# Fitting a nanobody to a Bowservirus minor tail protein

A phenylalanine sits on a strand of the Bowservirus minor tail protein, offering a flat, oily ring on a surface that also carries acids and arginines. Here we follow a nanobody that covers this ring, changing it step by step. All structures and effects come from computation, and none has been measured in an experiment.

The target: MIITGAFLAESVIGNDGKFYVWGGAVTEWGRPPGASVSIPLVLLLQAEPGDTTTSLPGELFTPDGSSHELRFDVLPAALEGTDVGWLSAGINLGPENPDGRYIILVGDVSLPVRLITRP

The starting nanobody: QVQLQESGGGLVQAGGSLRLSCAASGSDLDAYVNGWYRQAPGKQRELVAHSFNNGNTRYADSVKGRFTISRDNAKNTVYLQMNSLKPEDTAVYYCNALIEYSEYDVTLYWGQGTQVTVSS

Predicted starting complex, target first:
């Protein structure tokens, strides 16, 4: 399974085998004090011959210089009987996650996003 | 333009050791994160180790206590010391570097890979 593209967005909705994106190329995410957030991520996928991949790895780099594992489930619907597909996932950050720059690393793509608390 | 070149791969018996090197050229900036990854045939590329510029490290559970990532800034080189090697460690090993040009401009560079083969 090859990740051919990845991006963050404000909203992603799937319909009729397509997806619709609002607020693409997100680089900042605001939250109220104490709130949890889920930042939408889209992965573009290409299956390889005989591909049985059900999960794709990623990394989340935190503002304090640590890394955490991300895991993205690849459901059969992502490809719909083709070699090319997509999935969307939420990058979840809770109140325990400090403000600052996070970096999502997936495949060959690095996606910086700044978490900001707004009153 | 940043270029990464791995070296030190080869054939080794189970229980043996190898030291991989990742030499960087083409940047005056230290990497924000250096990493080692590996890919066995028919599998996804997986994390082996990260080294942050603040000295923090992280290892995959499968290599903890056996592998050590280290950095020599004077030589612009990152190392992976691999001890107590197992046949399951057989893979192509890739280094990478995440270079920070600005807060919103971080770029990931990959090496070409080096083969490690552990015989039983």
């Amino acid at each position: 399974m090859i990740i051919t593209g990845a991006f963050l967005a404000e909203s992603v909705i799937g319909n009729d085998g397509k997806f619709y994106v609002w607020g693409g190329a997100v680089t900042e995410w605001g939250r109220p004090p104490g709130a949890s957030v889920s930042i939408p991520l889209v992965l573009l996928l290409q299956a390889e011959p005989g591909d049985t991949t059900t999960s794709l790895p990623g990394e989340l780099f935190t503002p304090d210089g640590s890394s955490h594992e991300l895991r993205f489930d690849v459901l059969p619907a992502a490809l719909e009987g083709t070699d090319v597909g997509w999935l969307s996932a939420g990058i979840n950050l809770g109140p325990e996650n400090p403000d600052g720059r996070y970096i999502i690393l997936v495949g060959d793509v690095s996606l910086p996003v700044r978490l900001i608390t707004r009153p | 333009q940043v270029q990464l070149q791995e070296s030190g791969g080869g054939l080794v018996q189970a229980g043996g050791s190898l030291r991989l090197s990742c030499a960087a050229s083409g940047s005056d900036l230290d990497a924000y994160v250096n990493g080692w990854y590996r890919q066995a045939p028919g599998k996804q590329r997986e994390l082996v180790a990260h080294s942050f510029n603040n000295g923090n490290t992280r290892y995959a559970d499968s290599v903890k206590g056996r592998f050590t990532i280290s950095r020599d800034n004077a030589k612009n080189t990152v190392y992976l010391q691999m001890n107590s090697l197992k046949p399951e460690d057989t893979a192509v090993y890739y280094c990478n570097a995440l270079i920070e040009y600005s807060e919103y401009d971080v770029t990931l560079y990959w090496g070409q890979g080096t083969q490690v083969t552990v015989s039983s």

Residues are numbered sequentially along each chain, not by an antibody scheme. The ring is target F61, and in the starting model the binder surrounds it with V33 from its CDR1 loop, H50 and F52 from CDR2, and L98 from CDR3. CDR2 also follows the target from D64 to E69, while CDR3 covers target I103 and brings glutamates to target R101 and R114. Each step starts from the best design so far and is compared with it.

## Around the target's F61

Step 1 makes F52→Y in CDR2, and the variant is predicted to bind worse. Binder F52 rests against target F61, G65, S66 and S67. Tyrosine keeps most of that packing and adds hydrogen bonds to target S66 and S67. Those bonds may not repay the cost of taking a hydroxyl out of water. The mutation is dropped.

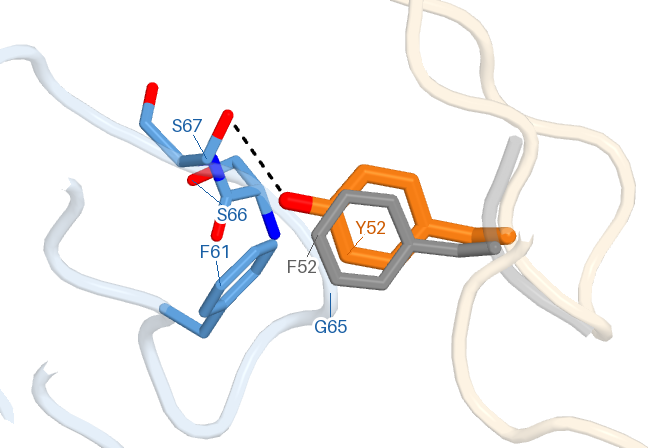
Binder F52→Y beside target F61, G65, S66 and S67, with the old side chain gray, the new one orange and target residues blue. In every panel, a dashed line is a polar contact in that particular model; only those that persist from model to model count as bonds in the text.

Step 2 pairs F52→Y with L98→I in CDR3 and underperforms in silico. Binder L98 touches both target F61 and I103, whereas isoleucine, which branches closer to the backbone, reaches only F61. Binder Y37 also loses its hold on target E59, although binder R58 gains a salt bridge there. Since the tyrosine is unfavorable alone, the isoleucine's share is unclear. Neither is kept.

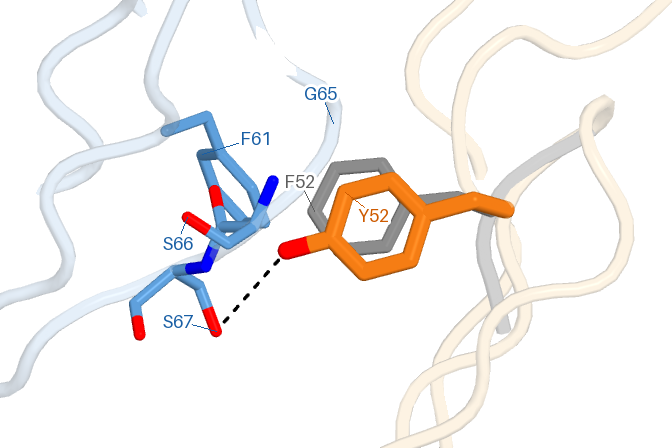
Binder F52→Y with target F61 and G65 through S67.

Step 3 introduces S102→G in CDR3, and predicted binding is much weaker. The serine only grazes target R101, yet the variant cannot be placed reliably on the target. The contacts do not explain this. Glycine may loosen the loop that presents binder E100 and E103, and the serine stays.

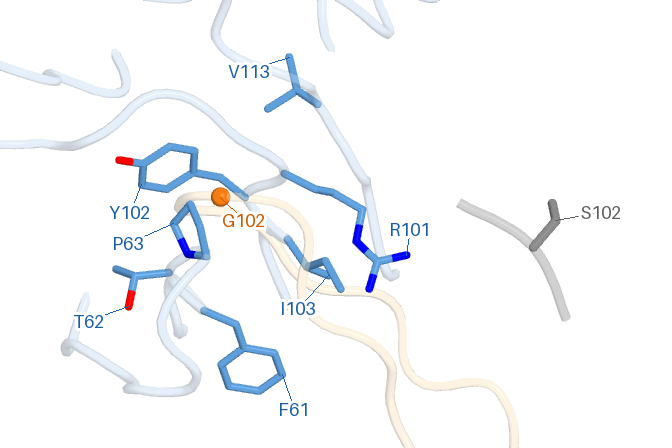
Binder S102→G, laid onto the earlier pose, with target F61, R101 and I103 among the residues drawn.

Step 4 combines Y32→L in CDR1 with F52→Y, which is computed to be strongly unfavorable. Binder Y32 leans on target I103, while the smaller leucine only brushes that patch. Binder H50 also parts from target F61, and binder Y37 from target E59. Thinner coverage of the hydrophobic surface plausibly adds to the cost of F52→Y. The starting design remains the best so far.

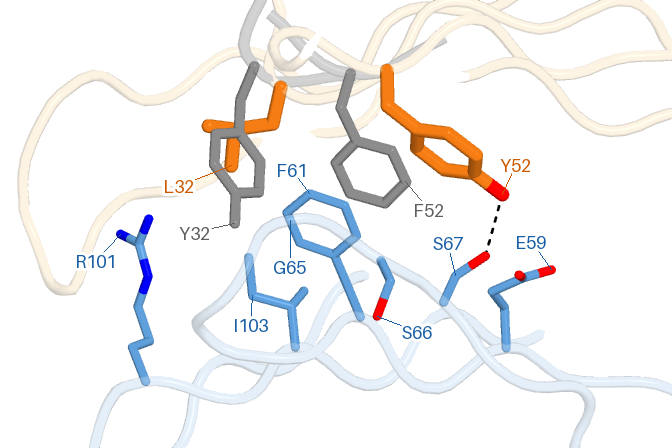
Binder Y32→L and F52→Y near target F61, S67, R101 and I103.

## CDR2 beside the target's S67

Step 5 makes two CDR2 mutations, H50→E and R58→T, and the result is predicted to bind better. Binder E50 preserves the histidine's contact with target F61 and its hydrogen bond to target S67, though it sits near the like charge of target E59. Binder T58 still touches target S67 but gives up the arginine's backbone hydrogen bond there and its reach to target H68 and E69. These contacts offer no clear reason for the gain, and neither mutation can be credited alone. Both carry forward.

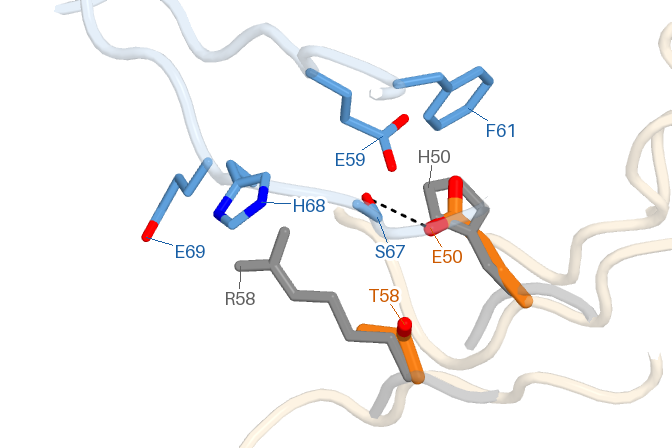
Binder H50→E and R58→T with target E59, F61, S67, H68 and E69.

## CDR3 and its neighboring loops

Step 6, I99→Y in CDR3, outperforms the best design so far in silico. Neither side chain makes lasting contact with the target. Nearby, binder E103 settles against target R101, while binder V106 loses its contact with target I103 and its backbone hydrogen bond to target S110. The benefit is presumably indirect, perhaps through the shape of the loop. Y99 is kept.

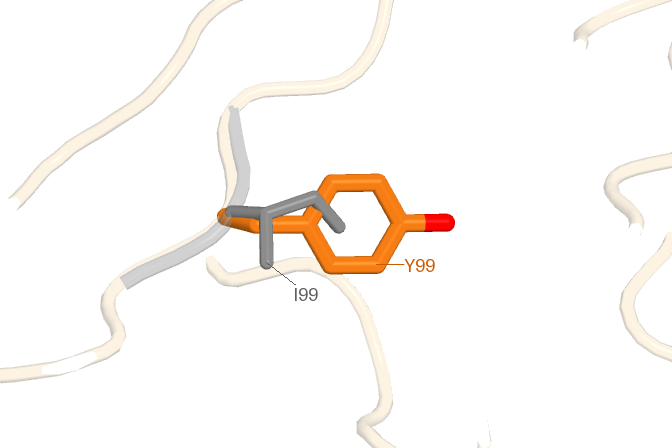
Binder I99→Y, with no target residue close enough to draw.

In step 7, N54→Q in CDR2 and E103→L in CDR3 are together predicted to weaken binding sharply. The variant has no dependable pose. Beforehand, binder N54 hydrogen bonds to the backbone of target D64, and binder E103 forms a salt bridge with target R114. Leucine cannot pair with that charge, and glutamine may be too long for the backbone bond. Either could matter, and both are discarded.

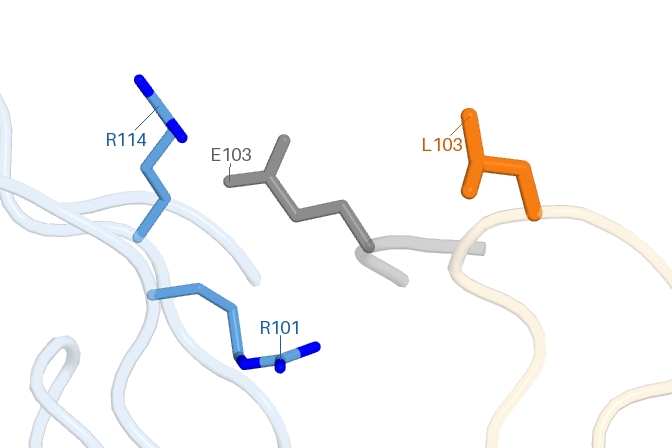
Binder E103→L, laid onto the earlier pose, beside target R101 and R114.

Step 8 brings Y32→E in CDR1 and L98→E in CDR3, and is predicted to bind far worse. Both original side chains lie against target I103, and binder L98 also meets target F61. No trustworthy arrangement emerges for the variant. A likely reason is that these nonpolar target residues give a carboxylate nothing to replace the water it must shed. The pair is set aside.

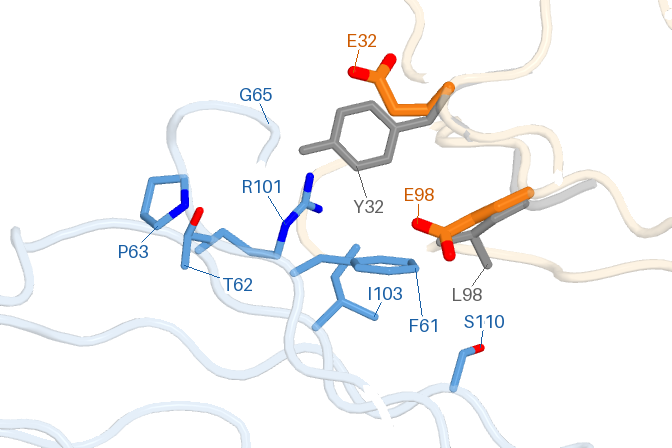
Binder Y32→E and L98→E, laid onto the earlier pose, near target F61, R101 and I103.

With T58→N in CDR2 and Y104→L in CDR3, step 9 gives stronger predicted binding. Binder N58 sits against target S67, which the threonine by now only skims. Binder L104 trades the tyrosine's contacts with target T27, E28 and R114, including a hydrogen bond to E28, for contact with target P112 and V113. Leucine suits those nonpolar partners, but the gain could come from either position. Both mutations join the best design so far.

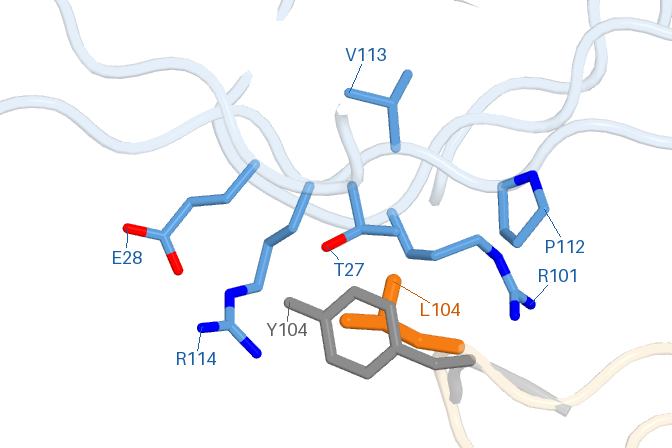
Binder Y104→L among target T27, E28, P112, V113 and R114.

Step 10 tries V106→F in CDR3, which is computed to be unfavorable. The valine touches target P112, and the ring extends this to target R101 and I103. However, binder E103 no longer lies against target R101, and binder L104 loses target V113. The larger side chain seems to gain its contacts at its neighbors' expense, and valine is retained.

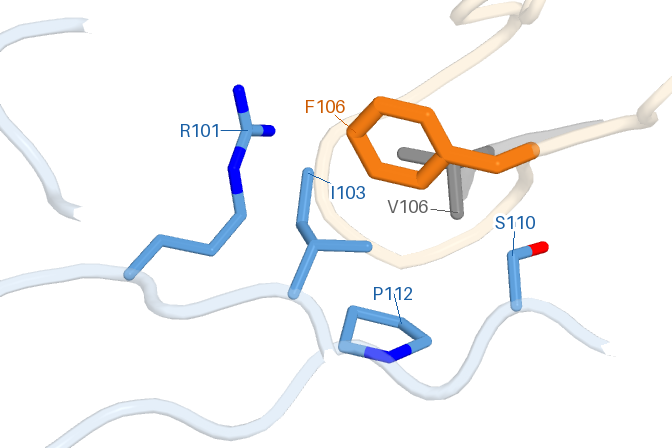
Binder V106→F with target R101, I103, S110 and P112.

Step 11 changes CDR3 through E103→S and L108→Y, and it underperforms badly in silico. The model cannot settle on a binding mode. Serine lacks the charge and reach that let binder E103 pair with target R114, and tyrosine may crowd the spot where binder L108 meets target L105 and D108. As in step 7, the glutamate is removed alongside another change, so its importance is only suggested. Neither mutation survives.

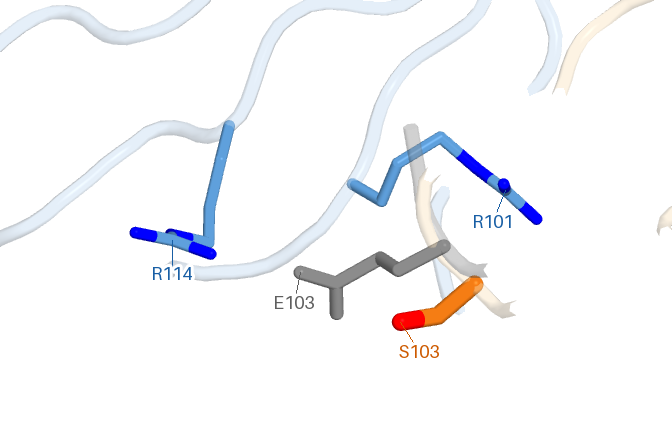
Binder E103→S, laid onto the earlier pose, next to target R101 and R114.

## The target's F61 to S67 stretch and its surroundings

Step 12 combines V33→I in CDR1 with F52→G in CDR2, and predicted binding is far weaker. Both original residues touch target F61, and the variant's position on the target is uncertain. Glycine removes the whole ring that lies along target G65 to S67, a gap that isoleucine's extra carbon is unlikely to fill. Both are left behind.

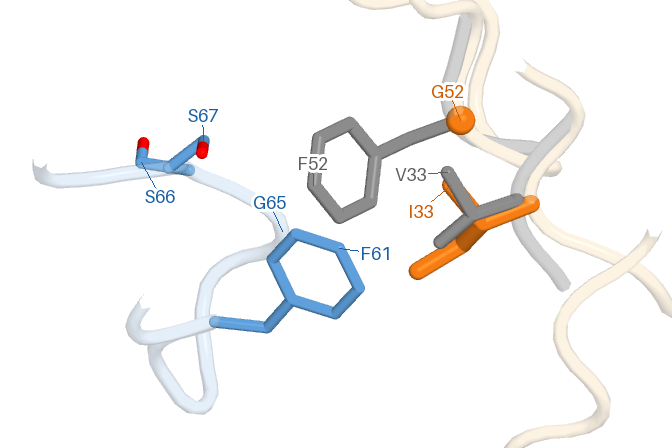
Binder V33→I and F52→G, laid onto the earlier pose, with target F61, G65, S66 and S67.

Step 13 makes F52→H alone and is predicted to bind much worse. The pose shifts, and the histidine finds no stable partner. Binder L98 loses target F61, binder N56 its bond to the backbone of target G65, and binder L104 its contact with target V113. Histidine is aromatic but smaller and more polar, so together with step 1 this suggests that the site prefers a wholly nonpolar ring. F52 stays.

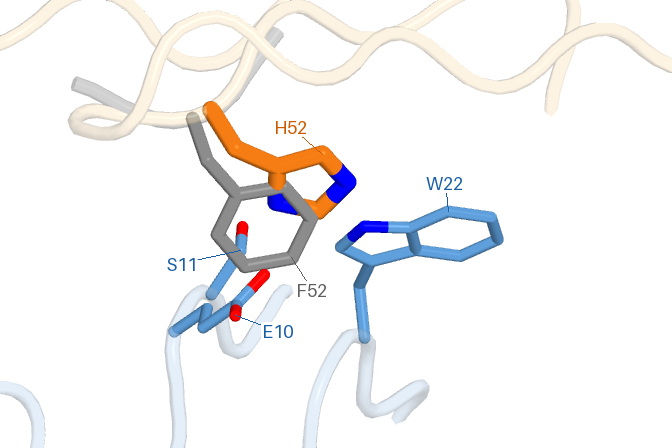
Binder F52→H, with the old binder laid onto the new pose, near target E10, S11 and W22.

Step 14, F52→G with L98→F in CDR3, is computed to be highly unfavorable. The pair takes a ring from one neighbor of target F61 and puts one on another, and no credible complex results. A phenylalanine at binder position 98 apparently cannot stand in for the missing one, and it may itself be too bulky against target F61 and I103. The best design so far is unchanged.

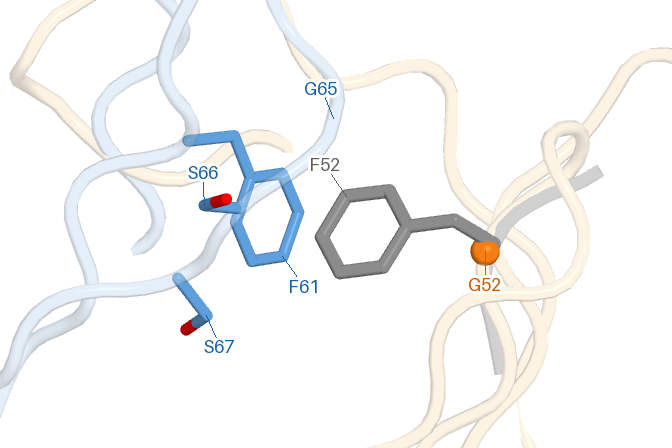
Binder F52→G, laid onto the earlier pose, beside target F61 and G65 through S67.

Step 15 makes F52→L in CDR2 and L104→F in CDR3, an exchange predicted to weaken binding greatly. There is no reliable pose to inspect. Both positions remain hydrophobic, which points toward shape: leucine may not match the flat ring's fit against target F61, or phenylalanine may sit poorly by target P112 and V113. The exchange is not adopted.

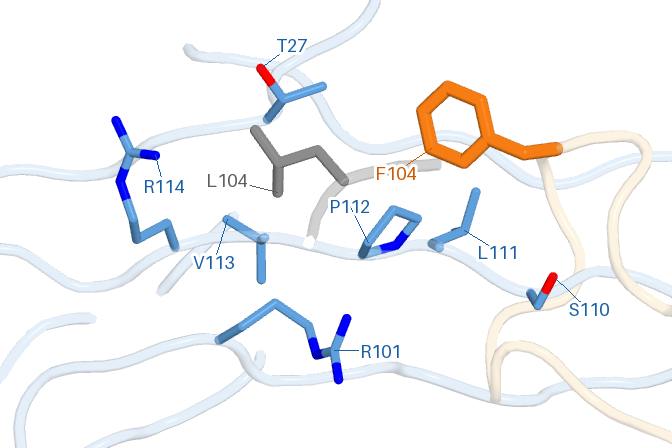
Binder L104→F, laid onto the earlier pose, among target T27, P112, V113 and R114.

In step 16, F52→Y comes with E100→Q in CDR3, and the variant underperforms by a wide margin in silico. Its placement is unresolved. Binder E100 forms a salt bridge with target R101, and glutamine keeps the size but removes the charge. The drop exceeds that of the tyrosine alone, hinting that the charge matters, though step 1 used an earlier design. Both mutations are dropped.

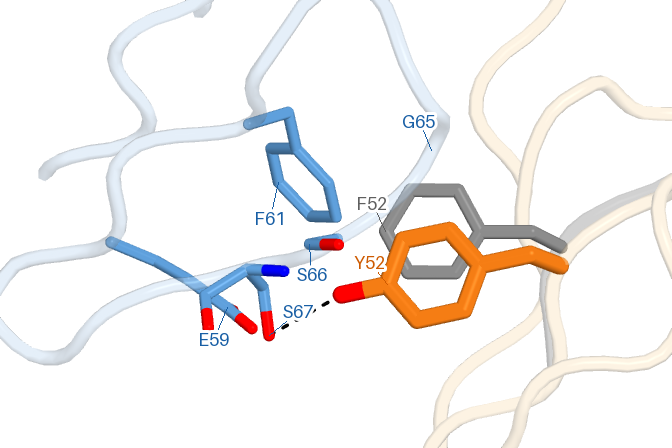
Binder F52→Y with target E59, F61, G65, S66 and S67.

Step 17 puts E50→L and F52→I into CDR2, and the pair is predicted to bind far worse. The variant yields no convincing pose. Leucine removes the like charge beside target E59 but cannot hydrogen bond to target S67, and isoleucine replaces a flat ring with a branched chain. Either loss might outweigh any electrostatic relief, and neither mutation is kept.

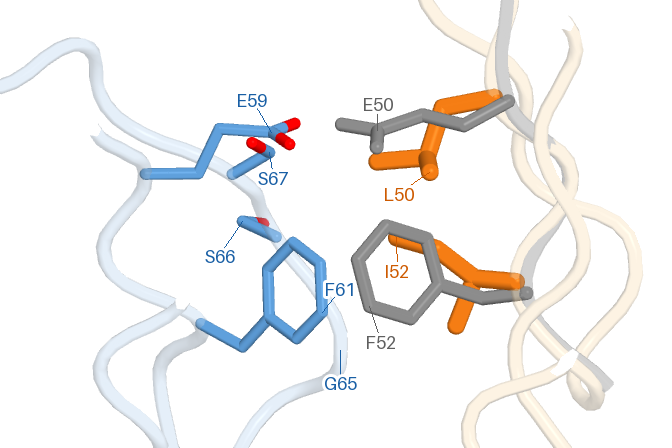
Binder E50→L and F52→I, laid onto the earlier pose, near target E59, F61 and S67.

Step 18 makes N54→D in CDR2, and predicted binding is weaker. The asparagine hydrogen bonds to the backbone of target D64, whereas aspartate hardly reaches that residue. Binder N56 also loses its bond to target G65, and binder F52 its contact with target S66. Aspartate lacks the amide's hydrogen bond donor and brings a negative charge toward another, which probably eases the loop away. N54 is retained.

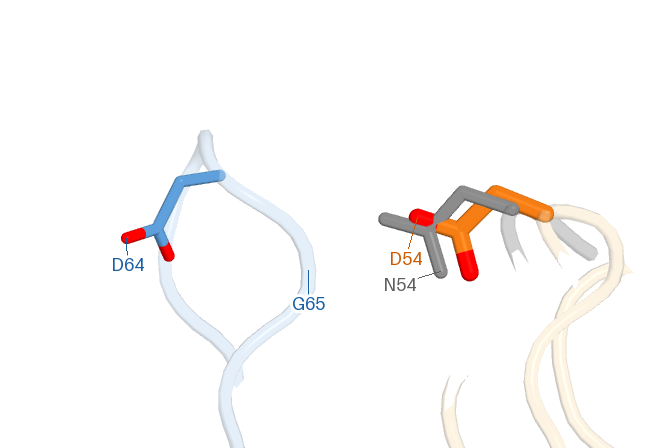
Binder N54→D beside target D64 and G65.

## The whole interface

The best design overall comes from step 9. It carries H50→E, R58→N (by way of threonine), I99→Y and Y104→L. Its modelled interface is confident, and it is predicted to bind far better than the start.

Its sequence: QVQLQESGGGLVQAGGSLRLSCAASGSDLDAYVNGWYRQAPGKQRELVAESFNNGNTNYADSVKGRFTISRDNAKNTVYLQMNSLKPEDTAVYYCNALYEYSELDVTLYWGQGTQVTVSS

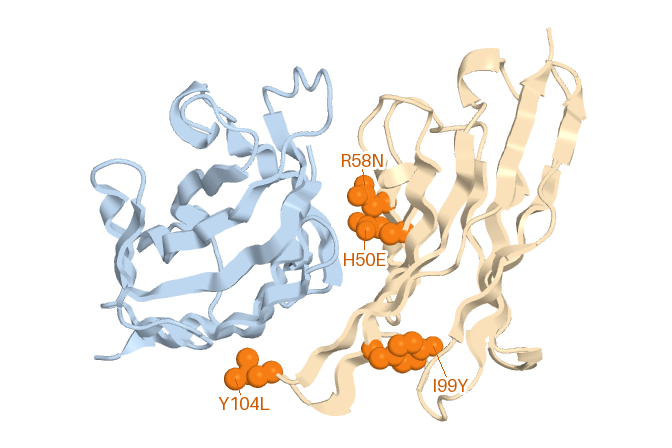
The final complex, with the target pale blue, the binder pale orange and side chains that differ from the start as orange spheres.

The predictions favor a nonpolar center over target F61 and I103, supplied by binder Y32, V33, F52 and L98. The evidence is clearest for phenylalanine at position 52, where tyrosine and histidine each underperform alone and every pair that replaces it does too.

Around that center, the models favor polar groups matched to their partners. Binder N54 and N56 bond to the target backbone at D64 and G65, binder E50 and N58 meet target S67, and binder E100 and E103 pair with target R101 and R114, although those CDR3 glutamates are never changed alone. The framework adds untested contacts, from binder Y37 to target E59 and from binder R45 and W110 to target D108. Near target P112, the preferred design uses modest aliphatic side chains, L104 and V106. It also has Y99 and S102, which affect predicted binding with little or no direct contact.

The predictions argue against charging the hydrophobic center, placing an acid at binder position 54, putting glycine at 102 or enlarging 106 to a ring. They also counsel caution about neutralizing the binder glutamates that face the target's arginines.